# An antibody Fv against a phage virion protein

The target, a virion structural protein from an unclassified Caudoviricetes phage, possibly a single domain: MAITIPYTRLASFKNLDKNLRWGQAFHSHMELHKITNPEDKEWCDKLWNADDRTAADLLASVVDYNN

The starting antibody Fv: VH: EVQLVESGGVLVKPGGSLKLSCAASGFTFSNYIMSWVRQTPEKRLEWVATITSSGDTIYYTDDVKGRFTVSRDNARNNLFLQMSHLRSEDTGIYYCSRPSVLPKAGFWGRGTTLTVSS VL: DIQMTQSPTSLSVSVGETVTITCRISENIGHLLAWYQQKEGKSPQLLVYAADLLADGVPSRFSGSGSGTQYSLKINSLQSEDFGNYYCQHEIIKSTTFGGGTKVEIK

Folding the sequences together gives this model.
């Protein structure tokens, strides 16, 4: 139902594509375009359209810190 | 404009107790893990503790376990550090910190100075 | 426990010089390494995160590099406002470790 991002996936991710904002690069890395559940898709679309500050806020709300 | 404002640092005798506060604004505080970091008089930086966004889990550096407790009030955007059995090596500037793991998340407050001296 | 060795401990340099600060870490940490700048009387400010990504507002004369157990911060054509202390940081949720710091001061 709610999207959850593993901390280890976030912590190991590095934006290597200079043409993408961080949120877009992470969205692509996690293949979030494949998520079709309406509530989760809305969150994913927000991440894609976010500037870096907004992306940090969006991710902070869904990170699973179980290391 | 992210702001973290620490307060409560004073001179305390060894063995004493003190509670530090950190007021947060400019971001959704309840979404973020938060940390306490201290800077010794020798300018070394030492991590003290990290608390999860919900406050359910707290991780401490070994030398403060059993003496320090971290808590947070997400409704009022406050982070706290309760200290007891203070030692001279606890002397330093205490910073409230939002960790840097998330993009542009890294931010430190202005610090509050604790001196532990007889 | 993760050990972090930052070198050099201090640098005495002139404006316009290029400096390199190194952080060696006892274990491979991926790229969870940050660099902070602390000017006298101020709190630390983020310069680099994820080993080589510049924080907002940081001039392009700063760059981070490295992987595994060794990381570097480079300052090309150092400016007068760049004098201060620099710290590397490895941060994971259960613990955080800092390098011992590098003081960069006027020759």

The site comprised helical target residues from Tyr7 to Ser12, at Trp22, and from Asp52 to Ser61, together with loop residues Phe13, Lys14, Tyr65 and Asn66. Binder residues are marked HC or LC for heavy or light chain, and unmarked residues belong to the target. Numbering is sequential along each chain.

Nothing was assayed, and all structures and effects on binding were predicted by a model. Each round applied swaps to the parent sequence, the best design up to that point.

## The HC CDR3 tip and the light-chain loops

Round 1 made HC L102P + LC G30S, in HC CDR3 and LC CDR1. The starting design had no reliable pose, so the old contacts were unknown. As the model saw it, the pair was a gain for binding, and it entered the parent sequence. HC Pro102 grazed Leu10 and Trp22, while LC Ser30 found no lasting contact. Proline may have stiffened the loop, although this round could not separate the swaps.

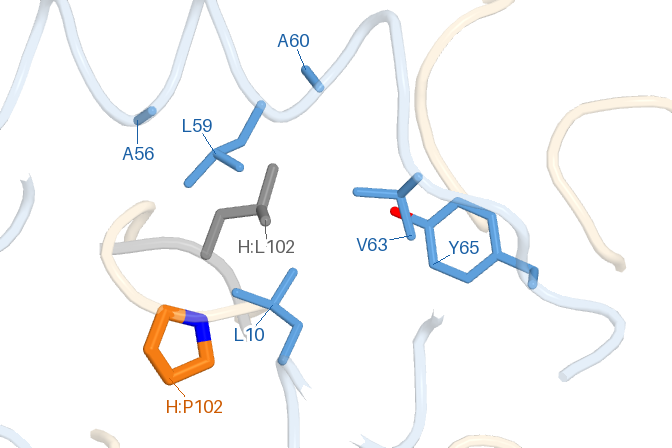
HC L102P near Leu10, Leu59 and Tyr65, with the old side chain gray, the new one orange and target residues blue. Dashes in these pictures mark polar contacts in a single prediction; some don't hold up in repeat predictions, and the text doesn't count them.

Round 2 tried HC V101P + LC A50I. HC Val101 had rested on Leu10, and LC Ala50, in CDR2, had made a backbone hydrogen bond to Lys14. Predicted affinity following the swaps turned out lower, and the parent stayed. No dependable pose emerged. A further proline could have distorted the loop, or isoleucine could have crowded its surroundings.

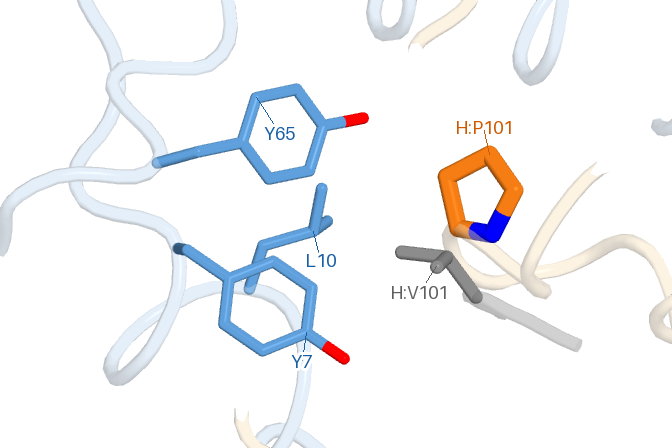
HC V101P beside Tyr7, Leu10 and Tyr65.

Round 3 made LC H31Y + LC I93V. LC His31 had lain against Ser12, Phe13 and Lys14, hydrogen bonding to the Phe13 backbone. LC Ile93, in CDR3, had touched Tyr7 and Tyr65, with a backbone hydrogen bond to Tyr7. Modelled binding suffered, and the pair was dropped. The variant could not be placed reliably, perhaps because tyrosine could not reproduce histidine's hydrogen bond.

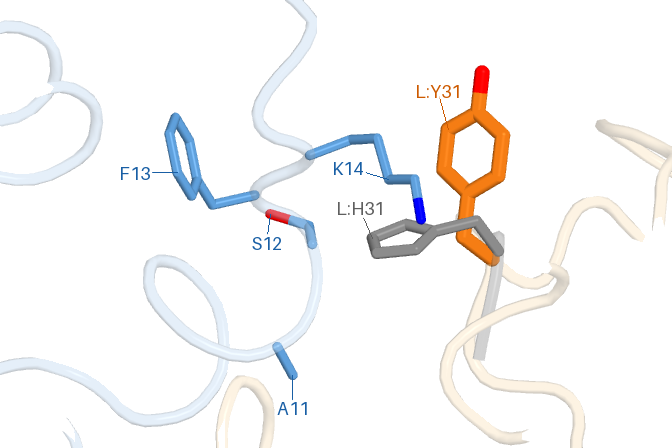
LC H31Y beside Ser12, Phe13 and Lys14.

Round 4 made the single CDR1 swap LC L32N, where leucine had contacted Ala11. Upon this swap, the complex was predicted to form far more readily, and asparagine was kept. The pose shifted, bringing LC Asn32 against Tyr7. HC Thr28 and HC Asn31 gained hydrogen bonds to Asp57, while HC CDR2 gave up contacts with Tyr65 and Asn66. The smaller, polar side chain probably let the whole Fv reseat.

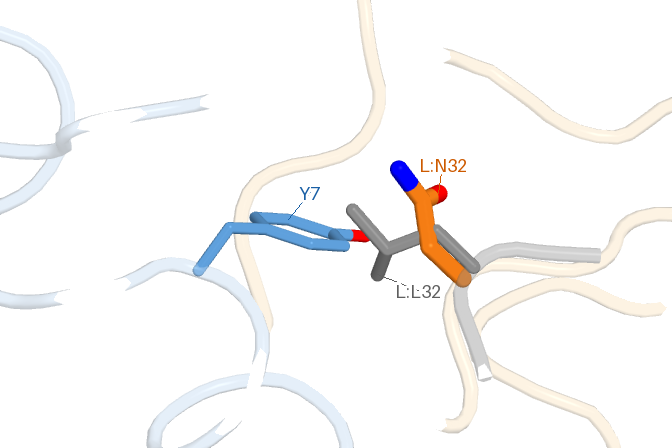
LC L32N beside Tyr7, with the old binder laid onto the new pose.

## The heavy-chain loops along the Asp52 to Ser61 helix

Round 5 tested HC V101N + LC I93T. HC Val101 now sat against Ala56, Leu59 and Ala60, whereas LC Ile93 only brushed Tyr65 and Asn66. In the model's view, the pair was a large loss for binding, and it was discarded. No trustworthy pose remained. A polar amide on that nonpolar patch was the likelier cause, though it was not tested alone.

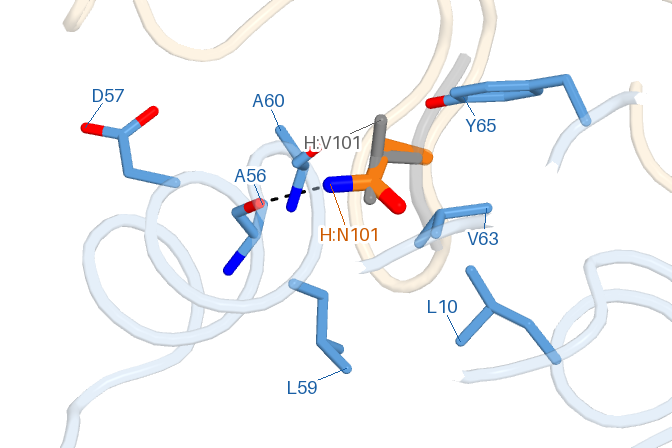
HC V101N near Ala56, Leu59 and Ala60.

Round 6 made HC P102L, returning leucine where proline had touched Tyr7 and Leu10. Computed affinity turned out far lower, so proline stayed. Leucine met Leu10 and Ala60 in a shifted pose. HC Lys104 gained a salt bridge with Asp52, but HC Thr28 no longer rested on Asp57, and HC CDR3 lost contacts with Tyr65. This isolated the value of proline, whose ring presumably held the loop in a fitting shape.

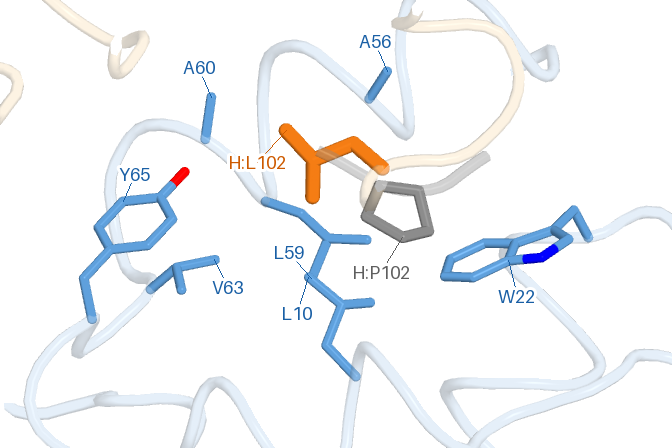
HC P102L near Leu10, Trp22 and Ala60.

Round 7 combined HC P99S + HC V101L. HC Pro99 had leaned on Tyr65, and HC Val101 on Ala56, Leu59 and Ala60. Predicted binding suffered badly, and the parent stood. The model found no settled pose. Serine may have loosened the loop, or leucine may have overfilled the space that held valine.

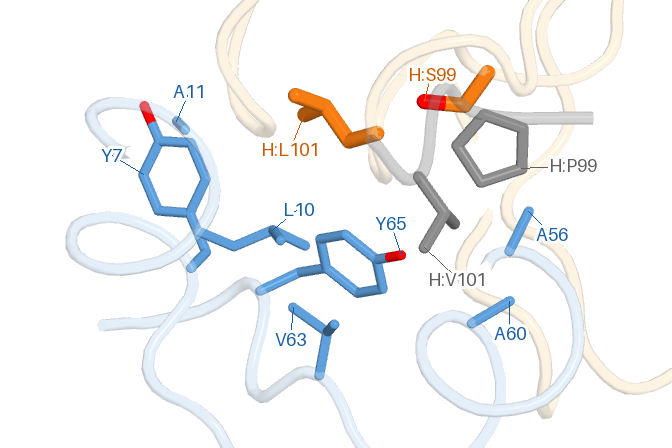
HC P99S + HC V101L near Leu10, Ala56, Ala60 and Tyr65.

Round 8 made HC N31S + HC Y32S in CDR1. Both old residues had hydrogen bonded to the Asp57 backbone. HC Asn31 also touched Ser61, while HC Tyr32 bonded to the Asp57 side chain and covered Asp57 and Ala60. Upon these swaps, the modelled complex formed far less readily, and neither was kept. In a shifted pose, HC Ser31 merely skimmed Ala60 and Tyr65, HC Ser32 held no contact, and HC Thr28 released Asp57. The serines were probably too short to sustain this polar network.

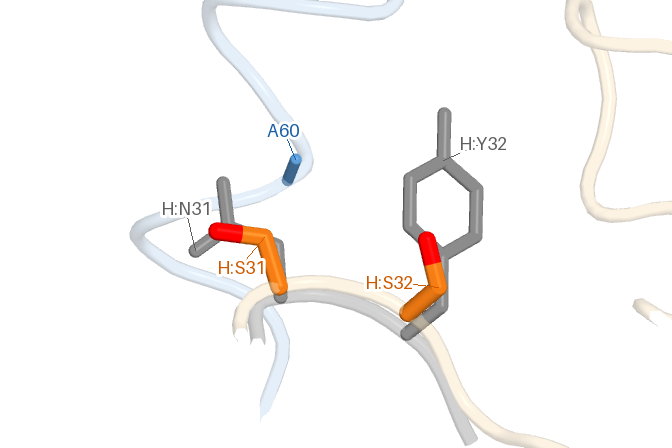
HC N31S + HC Y32S near Ala60, with the old binder laid onto the new pose.

Round 9 paired HC K104N + LC L53Y. HC Lys104 had stretched along Asp52, Arg53 and Ala56, and LC Leu53, in CDR2, had scarcely reached Lys14. By the model's reckoning, the pair was a loss for binding, and it was set aside. HC Asn104 retained only Ala56, LC Tyr53 settled on Lys14, and HC Tyr32 lost its bond to the Asp57 backbone. Asparagine's shorter reach may have outweighed anything tyrosine added.

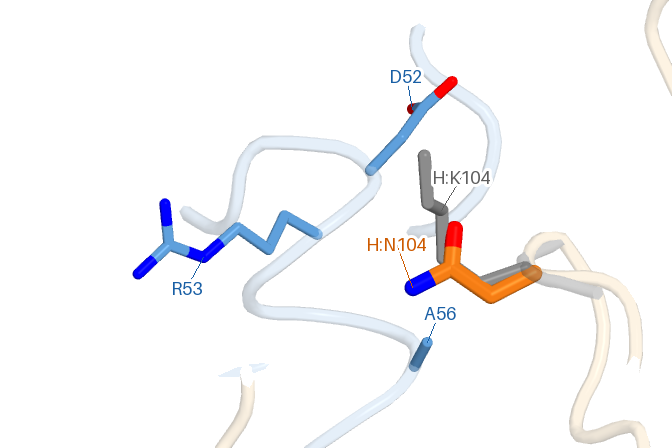
HC K104N beside Asp52, Arg53 and Ala56.

Round 10 introduced HC S100E in CDR3, where serine had made a backbone hydrogen bond to Tyr65. Expected affinity came out far lower, and serine remained. With no reliable pose, contacts offered no explanation. A long, charged side chain may have been hard to accommodate within the loop.

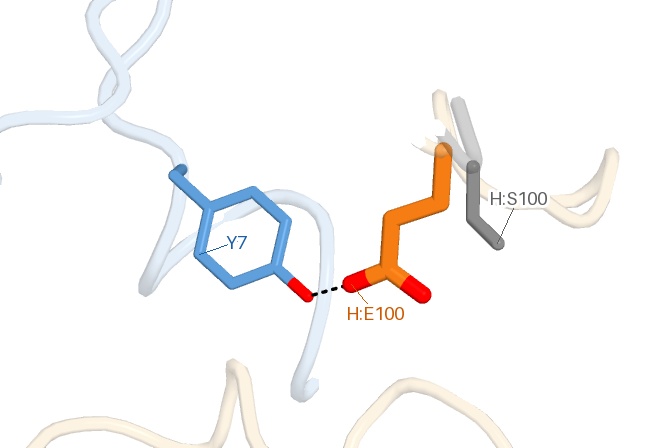
HC S100E near Tyr7.

Round 11 made HC P103N + LC N32Y. HC Pro103 had nestled against Trp22, Asp52 and Ala56, and LC Asn32 against Tyr7. Computed binding suffered severely, and both swaps were rejected. The pose became uncertain. Losing proline's contact with the indole and restoring bulk at LC position 32 were both plausible causes.

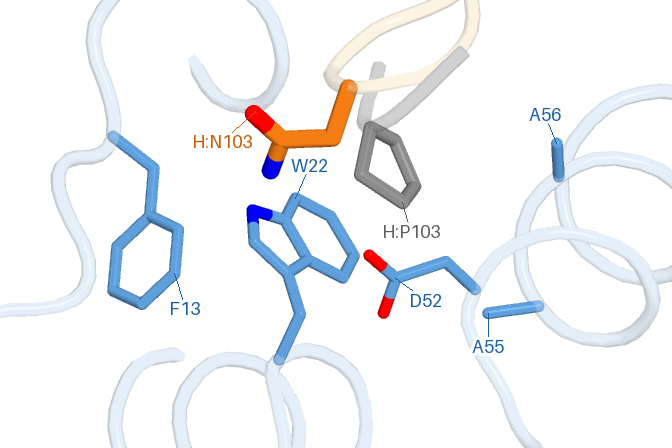
HC P103N near Trp22, Asp52 and Ala56, with the variant laid onto the earlier design's pose.

## The flanks at Lys14, Arg53 and Tyr7

Round 12 tried LC A50F, where alanine now lay against Ala11. Upon this swap, the complex was expected to form far less readily, so alanine stayed. Phenylalanine kept Ala11 and made a backbone hydrogen bond to Lys14, but HC CDR3 lost contacts with Tyr65 and Tyr7. Bulk here probably disturbed the seating of the Fv, which would also fit the earlier result with isoleucine.

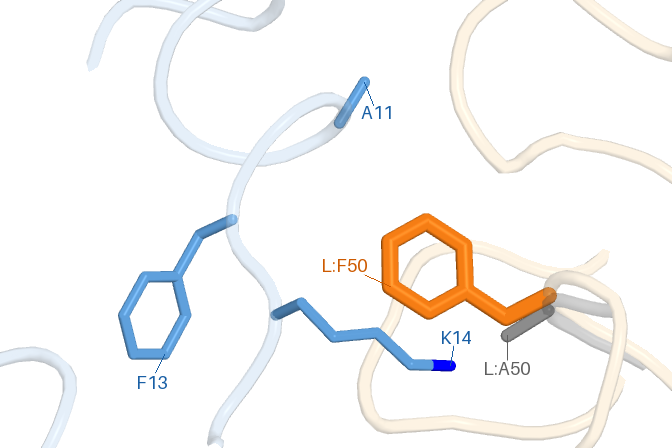
LC A50F near Ala11, Phe13 and Lys14, with the old binder laid onto the new pose.

Round 13 combined LC A55E + LC I93G. LC Ala55, in CDR2, had no persistent contact, and LC Ile93 lightly touched Tyr65 and Asn66. The model judged the pair a gain for binding, and both joined the parent sequence. LC Glu55 remained unengaged, while LC Gly93 formed a backbone hydrogen bond to Tyr7. HC Pro102 gained contact with Trp22, HC Pro103 with Ala55, and LC His31 with Lys14. HC Pro99 and HC Ser100 left Tyr65, and HC Thr28 stopped resting on Asp57. Glycine may have allowed a closer approach, but neither swap was isolated.

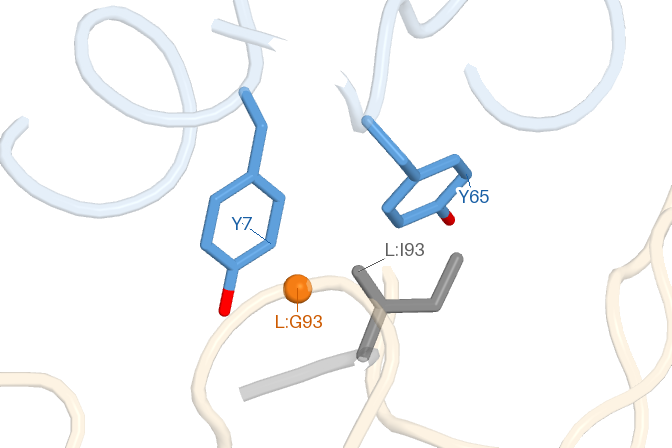
LC I93G near Tyr7 and Tyr65, with the old binder laid onto the new pose.

Round 14 made HC K104R, where lysine had lain along Asp52, Arg53 and Ala56. Predicted affinity turned out essentially unchanged, and lysine was retained. Arginine covered the same residues, with its positive charge close to Arg53. Either long side chain apparently supplied the needed reach.

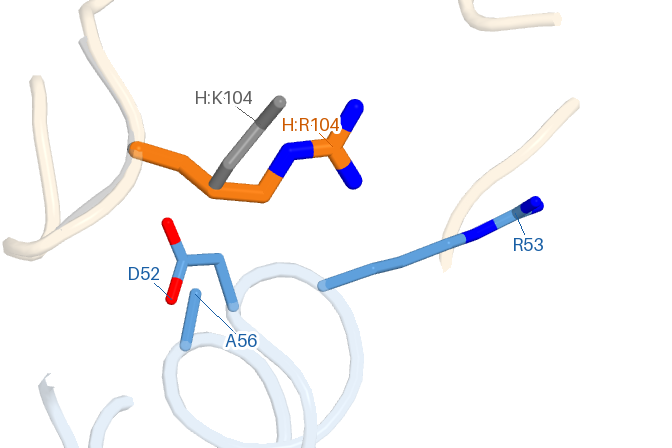
HC K104R beside Asp52, Arg53 and Ala56.

Round 15 tested LC H31K, where histidine had rested against Lys14. Modelled binding suffered, and histidine stayed. The new lysine placed its charge near Lys14. LC Leu53 gained contact with Lys14, but LC Gly93 lost its bond to Tyr7. Repulsion likely contributed, and the earlier tyrosine variant hinted that histidine's shape mattered too.

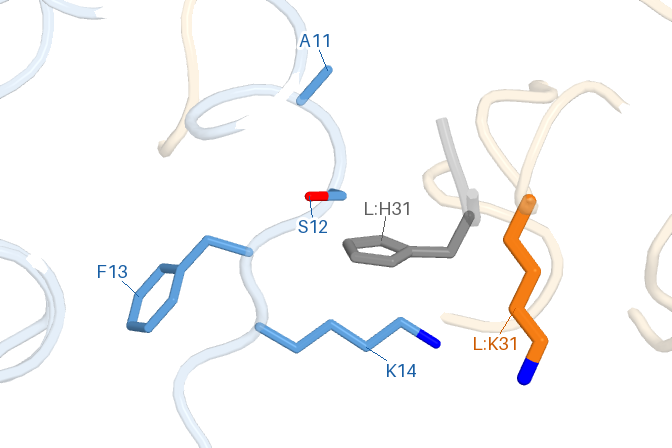
LC H31K beside Ser12, Phe13 and Lys14.

Round 16 made HC F27W + LC E91F. HC Phe27, in CDR1, had no stable contact, and LC Glu91, in CDR3, had a backbone hydrogen bond to Tyr7. Upon these swaps, the predicted complex formed far less readily, and the parent was kept. HC Trp27 remained out of contact, while LC Phe91 kept the bond and pressed against Tyr7 and Tyr65. HC Tyr59 and HC Val101 also gained contacts, yet HC Asn31 and HC Tyr32 lost their bonds to the Asp57 backbone. Either larger ring could have drawn HC CDR1 away from the helix.

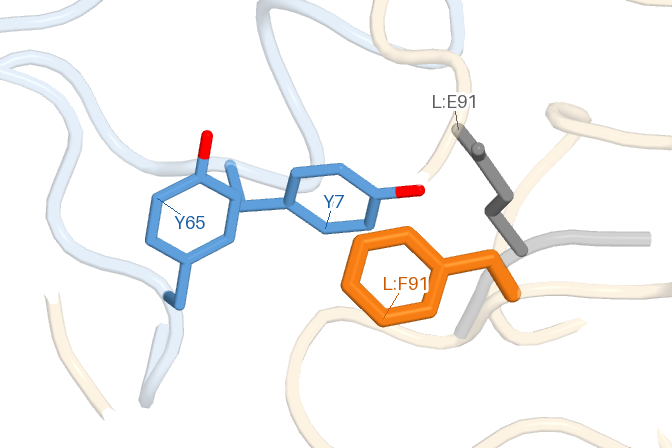
LC E91F beside Tyr7 and Tyr65.

## The interface as a whole

The best design carried HC L102P + LC G30S + LC L32N + LC A55E + LC I93G. It had a confidently modelled interface and was predicted to bind far better than the start.

Its sequence: VH: EVQLVESGGVLVKPGGSLKLSCAASGFTFSNYIMSWVRQTPEKRLEWVATITSSGDTIYYTDDVKGRFTVSRDNARNNLFLQMSHLRSEDTGIYYCSRPSVPPKAGFWGRGTTLTVSS VL: DIQMTQSPTSLSVSVGETVTITCRISENISHNLAWYQQKEGKSPQLLVYAADLLEDGVPSRFSGSGSGTQYSLKINSLQSEDFGNYYCQHEIGKSTTFGGGTKVEIK

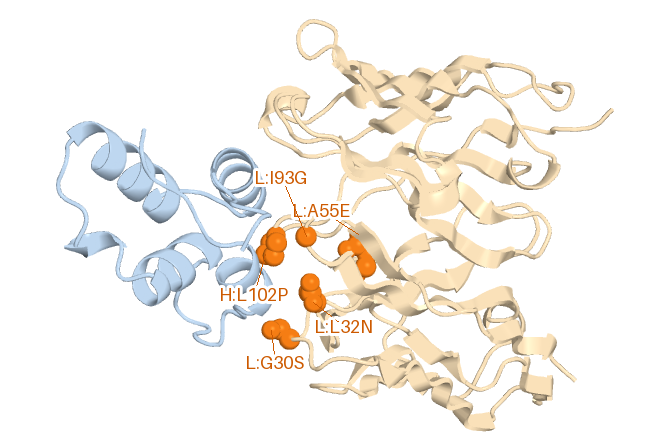
The final complex, with the target pale blue, the binder pale orange and side chains that differ from the start as orange spheres.

The predictions favored a compact, nonpolar HC CDR3 tip, with HC Val101 on Ala56, Leu59 and Ala60, and HC Pro102 and HC Pro103 against Trp22. Of these, only HC Pro102 was tested alone. Beside the tip, they favored a long side chain such as lysine or arginine at HC 104, and hydrogen bonds to Asp57 from HC Thr28, HC Asn31 and HC Tyr32.

On the light chain, they favored small, polar LC Asn32, which in the final design hydrogen bonded to Tyr7, as did the backbones of LC Glu91 and LC Gly93. Lys14 was met by LC His31, the backbone of small LC Ala50 and a salt bridge from LC Asp52.

The predictions disfavored bulk at LC 50, glutamate at HC 100, leucine at HC 102 and lysine at LC 31. They also disfavored paired swaps that replaced HC Val101 or HC Pro103, and those that added contacts elsewhere at the expense of the hydrogen bonds around Asp57.